# A nanobody against a biotin carboxyl carrier protein

The target, the biotin carboxyl carrier protein of acetyl-CoA carboxylase from Prauserella: MATIKATMPGVFYRCPSPGAEPYVAEGSDVSEGQTIALIEVMKTFNEVKAEVSGTVTKFLIADGDEVSMGQDIMEVDGA

The starting nanobody: QVQLVESGGGLVQAGDSLRLSCAASGRTGDIKEMGWFRQAPGKERERVASIILMIGDTDYADSVKGRFTISRDNAKRTLYLQMNTLKPEDTAVYYCAAETIGGEEYWGQGTQVTVSS

The two are predicted to dock like this:
């Protein structure tokens, strides 16, 4: 089991827009390099990419919450 | 791909109100920002109003502040422009535009608004 970490500080979002499907869901597979979330900094939305492949088991941060660089945001199994 | 279709334009008198609508269809999930632009005959296209969908942040041209309101119904995937206290200077073709997270831009075909004095 591994975690994916925030690559910058900012506001965390799982979805690309309001009401859209999340980039990835708990229980689904993720591939290294796949976009999994956004971090918003000063109205700029930055893609967060998976650093590992595996199955998403849990999101650790809620939409709209602030994250710090290096903070765990997602657990991935089978990495 | 995204399709944008504007409606609600027409001929009105100065001081009247109109509400423009822009229906978005297709792969709309990646749209980051939407806006209204206008172009009067012989003039450059100018931004009228915009909204960043995720956070609701709006911005307006100085010429329309206090008179126009941009809004979006996310469930209907429809962008609105409420135009109050219309002036002859507001006469233009109004365009709906959208920008995706990846930077792709989409435009509607435009709707004519004509304000007579």
């Amino acid at each position: 089991m591994a975690t994916i970490k925030a690559t910058m500080p900012g506001v965390f979002y799982r979805c690309p827009s309001p009401g859209a499907e999340p980039y990835v869901a708990e229980g689904s597979d993720v591939s290294e390099g796949q976009t999994i979330a956004l971090i918003e900094v000063m109205k700029t939305f930055n893609e967060v990419k998976a650093e590992v492949s595996g199955t998403v088991t849990k999101f650790l941060i809620a939409d709209g919450d602030e994250v710090s660089m290096g903070q765990d945001i997602m657990e991935v199994d089978g990495a | 791909q995204v399709q944008l279709v504007e409606s609600g334009g027409g001929l009105v008198q100065a001081g009247d109100s109109l509400r423009l609508s822009c229906a978005a269809s297709g792969r709309t999930g990646d749209i980051k920002e939407m806006g209204w632009f206008r172009q009067a005959p012989g003039k450059e296209r100018e931004r009228v109003a915009s909204i960043i969908l995720m956070i609701g942040d709006t911005d307006y041209a100085d010429s329309v502040k206090g008179r126009f309101t941009i809004s979006r119904d996310n469930a209907k995937r429809t962008l609105y422009l409420q135009m109050n206290t219309l002036k002859p200077e507001d006469t233009a073709v109004y365009y709906c535009a959208a920008e995706t997270i990846g930077g792709e831009e989409y435009w509607g075909q435009g709707t004519q608004v004509t304000v007579s004095s």

The site comprised the target's strand residues Tyr13, Leu38, Glu40 and Phe45, its loop residues Cys15 to Pro18 and Ala20 to Tyr23, and Lys43 in another loop. The nanobody met it mainly through its three binding loops, CDR1, CDR2 and CDR3. Numbering runs sequentially along each chain, without an antibody scheme, and every mutation is in the nanobody.

All structures and binding effects here were computed, not measured.

## 1. Asp30Tyr and Met54Leu

Asp30 in CDR1 only grazed target Pro16, while Met54 in CDR2 lay against target Tyr13, Pro16, Ser17, Pro18 and Phe45. The pair brought a predicted gain in complex formation and became the best design so far.

Tyr30 rested on target Pro16 and Tyr23, and Leu54 kept methionine's partners. The backbone hydrogen bond to target Ser17 passed from nanobody Gly29 to Ile31. Aromatic rings stack well on proline, and leucine is less flexible than methionine, so either mutation could have helped.

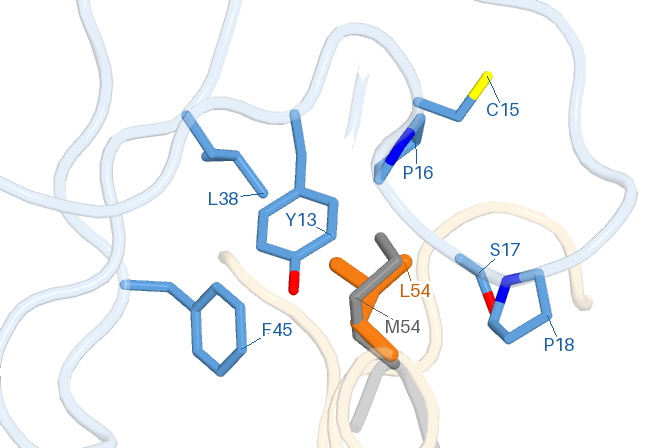
Met54Leu beside target Tyr13, Pro16, Pro18 and Phe45, with the old side chain gray, the new one orange and target residues blue. Throughout, dashed lines are the polar contacts of just the one model drawn; the text follows the consensus of the predictions, so the two can differ.

## 2. Ile52Asp and Leu53Tyr

In CDR2, Ile52 touched target Lys43 and Phe45, and Leu53 touched target Pro18. With both replaced, predicted binding went down sharply.

No reliable pose emerged. Aspartate might seem a natural partner for lysine, but placing a charge against a phenylalanine ring is probably costly. The tyrosine may also have fitted poorly.

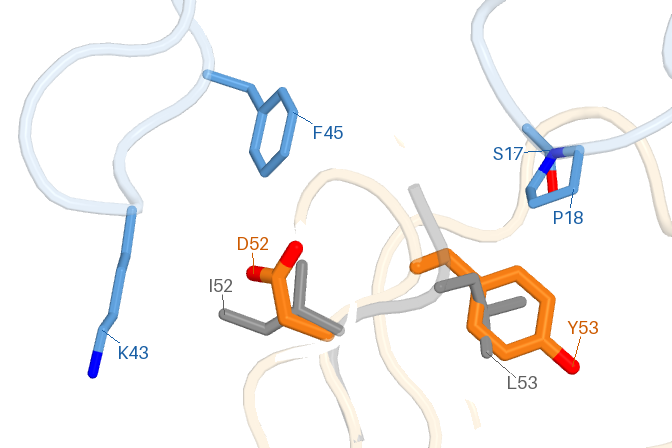
Ile52Asp and Leu53Tyr, overlaid on the earlier pose, near target Pro18, Lys43 and Phe45.

## 3. Gly29Asp

Gly29 in CDR1 lightly brushed target Pro16, Ser17 and Ala20. The aspartate variant underperformed the best design so far in the prediction.

Asp29 touched target Ala20 and took over the backbone hydrogen bond to Ser17 from nanobody Ile31, while nanobody Ile101 reached target Pro16. These contacts did not explain the loss.

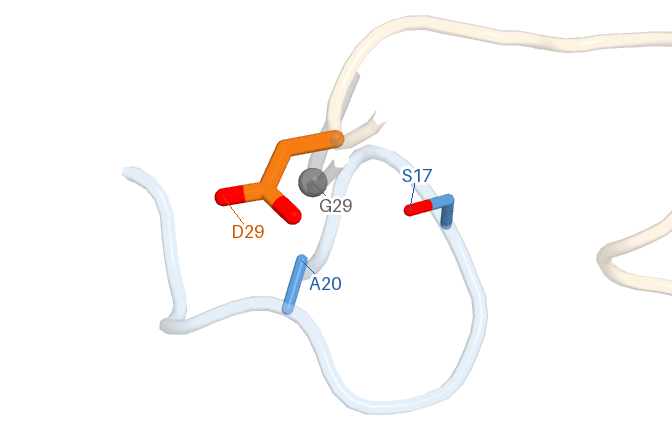
Gly29Asp beside target Ser17 and Ala20.

## 4. Ile101Leu

Ile101 in CDR3 sat against target Leu38 and Phe45. Leucine seemed to enhance the modelled affinity and was carried forward.

Leu101 kept those partners and added target Pro16, while nanobody Ile55 gained contact with target Glu40 and Phe45. Leucine branches one carbon farther from the backbone than isoleucine, which probably suited this hydrophobic patch and let CDR2 settle closer.

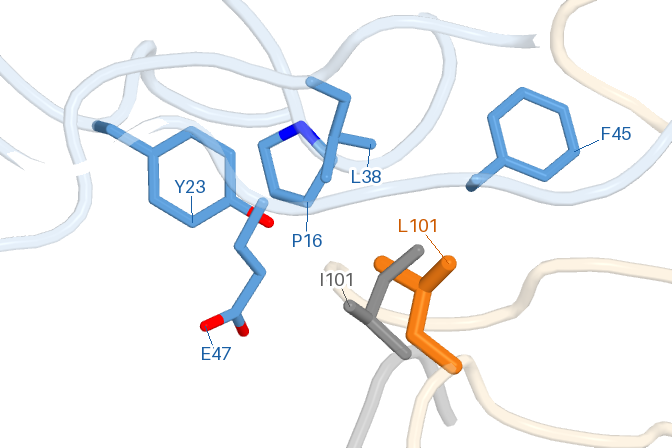
Ile101Leu among target Pro16, Leu38 and Phe45.

## 5. Leu53Arg

Leu53 in CDR2 covered target Pro18. After the change to arginine, the predicted affinity was much lower.

The nanobody could no longer be placed with confidence. A proline ring offers a nonpolar surface and no countercharge, so a compact hydrophobic side chain probably suited it better.

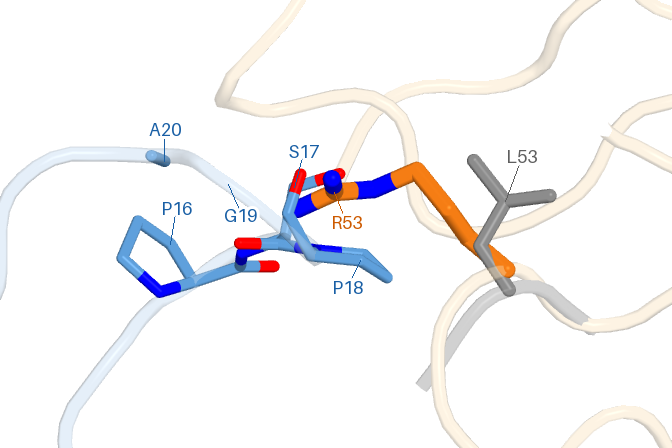
Leu53Arg, overlaid on the earlier pose, near target Ser17, Pro18 and Gly19.

## 6. Ile31Tyr and Lys32Tyr

In CDR1, Ile31 made the backbone hydrogen bond to target Ser17, and Lys32 leaned on target Phe45. The two tyrosines caused a large predicted loss in complex formation.

There was no dependable pose to inspect. Adjacent bulky rings may have crowded the loop, though neither was tested alone.

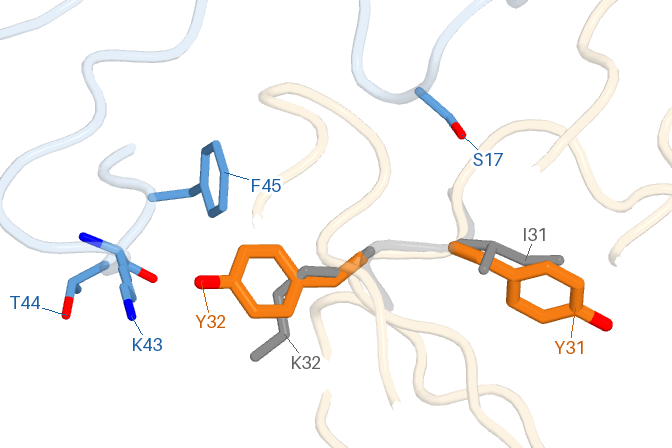
Lys32Tyr and Ile31Tyr, overlaid on the earlier pose, near target Ser17, Lys43 and Phe45.

## 7. Tyr30Trp and Leu54Thr

Tyr30 lay on target Pro16 and Tyr23, and Leu54 spanned target Tyr13, Pro16 to Pro18, and Phe45. Computed binding fell steeply for this pair.

The pose became uncertain. Threonine is smaller and more polar than leucine and may have underfilled a central hydrophobic site, while tryptophan may have been too large.

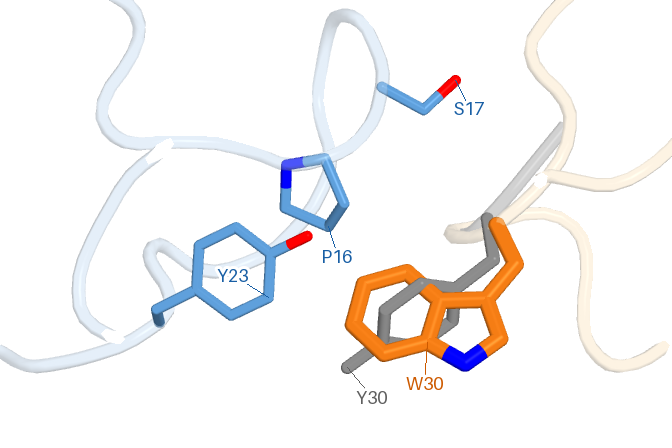
Tyr30Trp, overlaid on the earlier pose, near target Pro16, Ser17 and Tyr23.

## 8. Gly29Tyr and Leu54Ile

Gly29 skimmed the target loop around Ser17, while Leu54 sat between target Tyr13, Phe45 and the prolines at 16 and 18. This variant was predicted to fall far short of the best design so far.

No convincing complex formed in the model. Isoleucine preserves hydrophobicity but branches next to the backbone, so shape may have mattered. A ring replacing glycine could equally have been responsible.

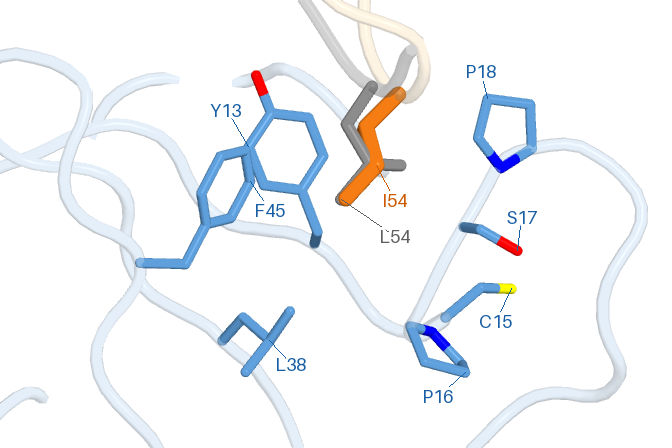
Leu54Ile among target Tyr13, Pro16, Pro18 and Phe45.

## 9. Lys32His and Leu101Ile

Lys32 touched target Phe45, and Leu101 touched target Pro16, Leu38 and Phe45. Together, the mutations appeared to diminish the predicted affinity.

His32 stayed on Phe45, but Ile101 contacted only target Leu38 and Glu47. Nanobody Ile52 lost target Lys43, and nanobody Ile55 lost target Tyr13 and Glu40. This fitted the preference for leucine in variant 4, although histidine may have contributed.

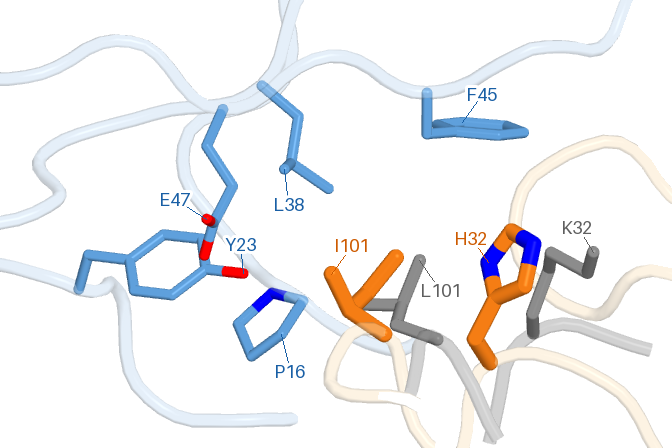
Leu101Ile and Lys32His near target Pro16, Leu38, Phe45 and Glu47.

## 10. Gly29Val and Ile52Leu

Gly29 made only glancing contact with the target, whereas Ile52 rested on target Lys43 and Phe45. After these mutations, the expected affinity was far lower.

The model gave no trustworthy pose. Valine may have restricted a backbone that glycine left flexible, or leucine may have been the wrong shape at 52.

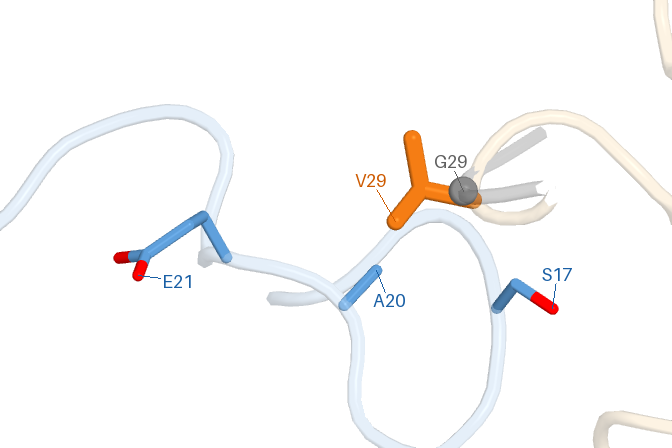
Gly29Val, overlaid on the earlier pose, near target Ser17, Ala20 and Glu21.

## 11. Ile52Leu and Leu101Phe

Ile52 and Leu101 both touched target Phe45, the former also reaching Lys43 and the latter Pro16 and Leu38. The result was a heavy predicted loss in complex formation.

The placement was unreliable. Ile52Leu had now appeared in two poor variants, which made it suspect, but phenylalanine could also have overfilled the space at 101.

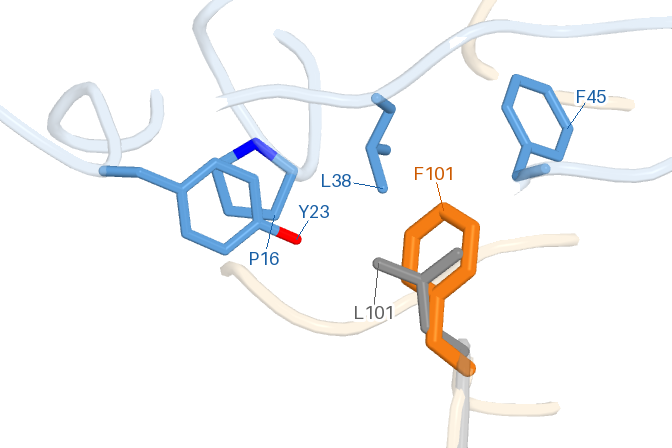
Leu101Phe, overlaid on the earlier pose, among target Pro16, Tyr23, Leu38 and Phe45.

## 12. Gly29Glu and Gly56Asp

Gly29 brushed target Pro16, Ser17 and Ala20, while Gly56 in CDR2 had no lasting target contact. Predicted binding went up, and both mutations were kept.

Glu29 took over the backbone hydrogen bond to target Ser17 from nanobody Ile31, and Asp56 still had no steady partner. The same bond had shifted in variant 3 with the opposite outcome, so it did not explain the gain. Glutamate's extra length or an indirect effect of Asp56 might have mattered.

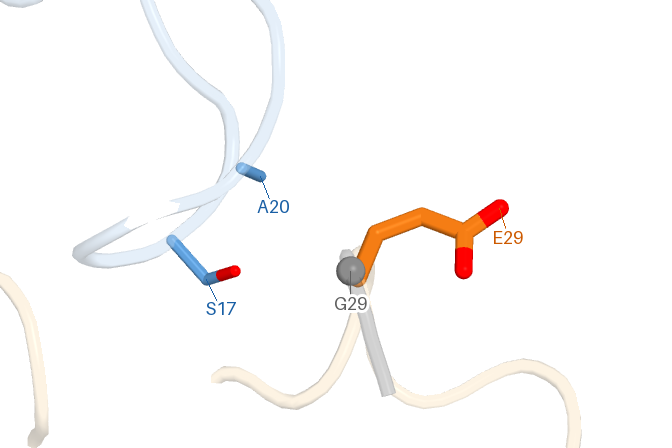
Gly29Glu beside target Ser17 and Ala20.

## 13. Ile52Val and Leu53Asp

Ile52 lay against target Lys43 and Phe45, next to Leu53 on target Pro18. In the computation, this variant badly underperformed the best design so far.

No pose could be trusted. Valine shortened one hydrophobic side chain and aspartate put a charge in place of the other. As in variant 5, losing nonpolar cover over Pro18 was a plausible cause.

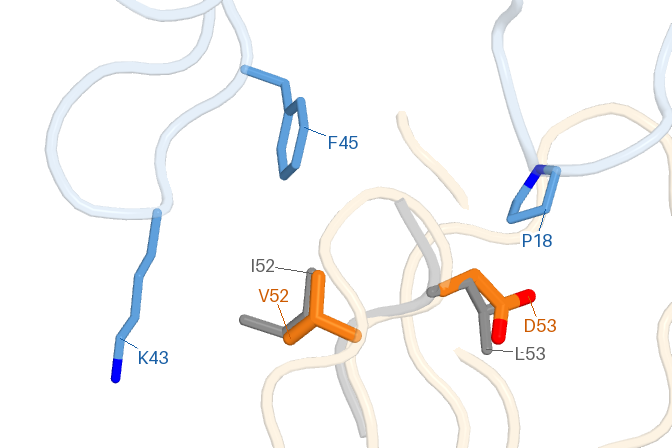
Ile52Val and Leu53Asp, overlaid on the earlier pose, near target Pro18, Lys43 and Phe45.

## 14. Ile31Val and Leu101Ile

Ile31 now only grazed target Pro16 and Ser17, while Leu101 contacted target Pro16, Leu38 and Phe45. The pair seemed to weaken the modelled affinity.

Val31 touched as lightly as before. Ile101 lost target Phe45, as did nanobody Lys32 and Ile55, and Ile55 also left target Glu40. Given variant 4, isoleucine at 101 was the likelier cause.

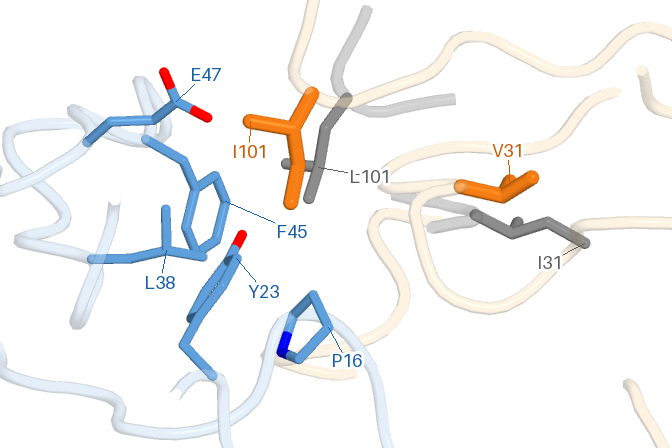
Leu101Ile and Ile31Val near target Pro16, Leu38 and Phe45.

## 15. Glu29Arg and Ile55Leu

Glu29 held the backbone hydrogen bond to target Ser17, and Ile55 in CDR2 touched target Tyr13, Glu40 and Phe45. After both mutations, the predicted affinity was higher, making this the best design so far.

Arg29 kept that bond, lay along target Pro16 and hydrogen-bonded to the backbone of target Glu21 and Pro22. Leu55 retained isoleucine's partners and added target Lys43. Arginine's long chain and donor-rich tip suit exposed backbone carbonyls, but either mutation could have supplied the gain.

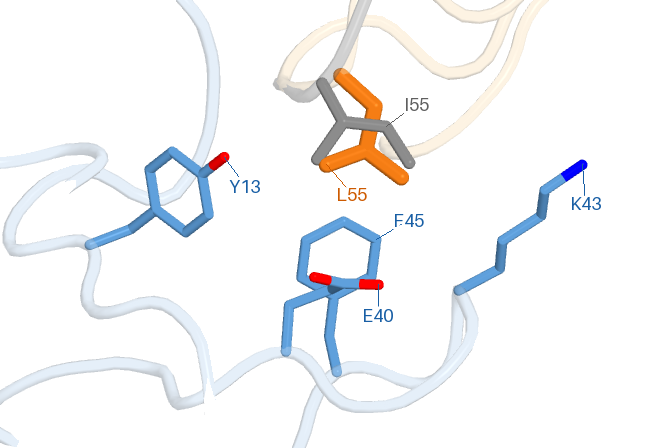
Ile55Leu among target Tyr13, Glu40, Lys43 and Phe45.

## 16. Tyr30Trp and Leu55Met

Tyr30 rested on target Pro16 and Tyr23, and Leu55 on target Tyr13, Glu40, Lys43 and Phe45. Complex formation suffered a large predicted loss.

The pose was again uncertain. Tryptophan at 30 was shared with variant 7, suggesting limited room there, though flexible methionine may also have fitted less snugly.

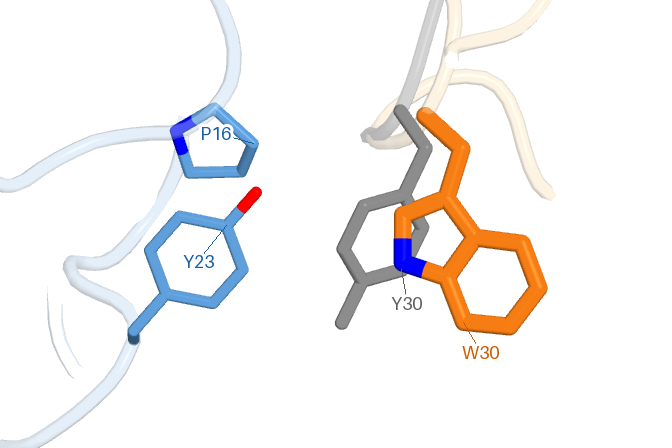
Tyr30Trp, overlaid on the earlier pose, near target Pro16 and Tyr23.

## 17. Arg29Phe and Leu54Ile

Arg29 engaged target Pro16, Ser17, Glu21 and Pro22, while Leu54 covered target Tyr13, Pro16 to Pro18, and Phe45. Predicted binding dropped a long way.

No credible pose remained. Phenylalanine cannot make arginine's side-chain hydrogen bonds. As in variant 8, however, a ring at 29 came together with Ile54, so their effects could not be separated.

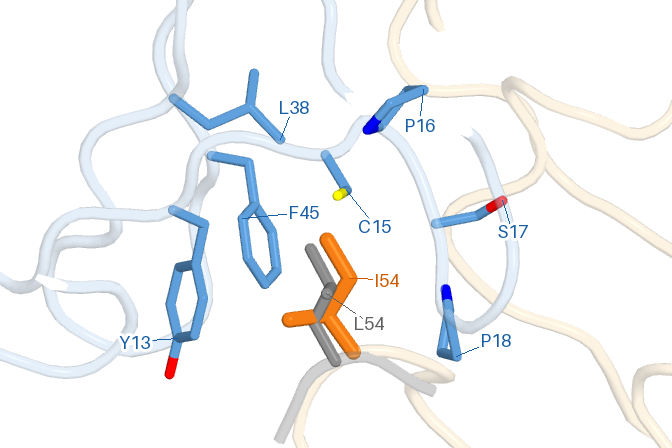
Leu54Ile beside target Tyr13, Pro16, Pro18 and Phe45.

## The resulting design

The best design overall was variant 15: QVQLVESGGGLVQAGDSLRLSCAASGRTRYIKEMGWFRQAPGKERERVASIILLLDDTDYADSVKGRFTISRDNAKRTLYLQMNTLKPEDTAVYYCAAETLGGEEYWGQGTQVTVSS

It carried Gly29Arg, Asp30Tyr, Met54Leu, Ile55Leu, Gly56Asp and Ile101Leu. It was predicted to bind far better than the starting nanobody, and its interface was modelled with confidence.

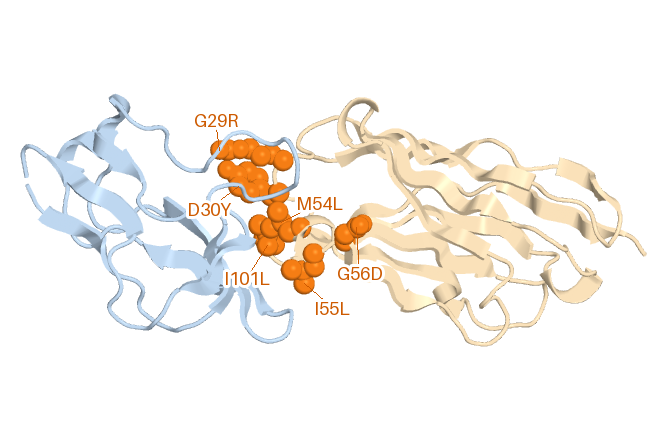
The whole final complex, with the target pale blue, the nanobody pale orange and side chains that differ from the start as orange spheres.

## What this target wants from a binder

The predictions favored closely fitting aliphatic side chains over the target's Tyr13, Pro16, Pro18, Leu38 and Phe45. Nanobody Ile52, Leu53, Leu54, Leu55 and Leu101 supplied them. Shape counted as well as hydrophobicity, most clearly at 101, where leucine beat isoleucine in a direct comparison.

Around that core, the favored design had nanobody Tyr30 on target Pro16 and Tyr23, and the long, polar Arg29 bonding to the target loop. Nanobody Lys32 stayed on target Phe45, and nanobody Asp57, never varied, formed a salt bridge with target Lys43.

The predictions argued against replacing Leu53, especially with a charged residue. They also disfavored aspartate at 29 and every variant that altered Ile52. Valine or aromatic rings at 29, tryptophan at 30, tyrosines at 31 and 32, threonine or isoleucine at 54, methionine at 55 and phenylalanine at 101 all warranted caution, although, like the changes at 52, each was tested only alongside another mutation.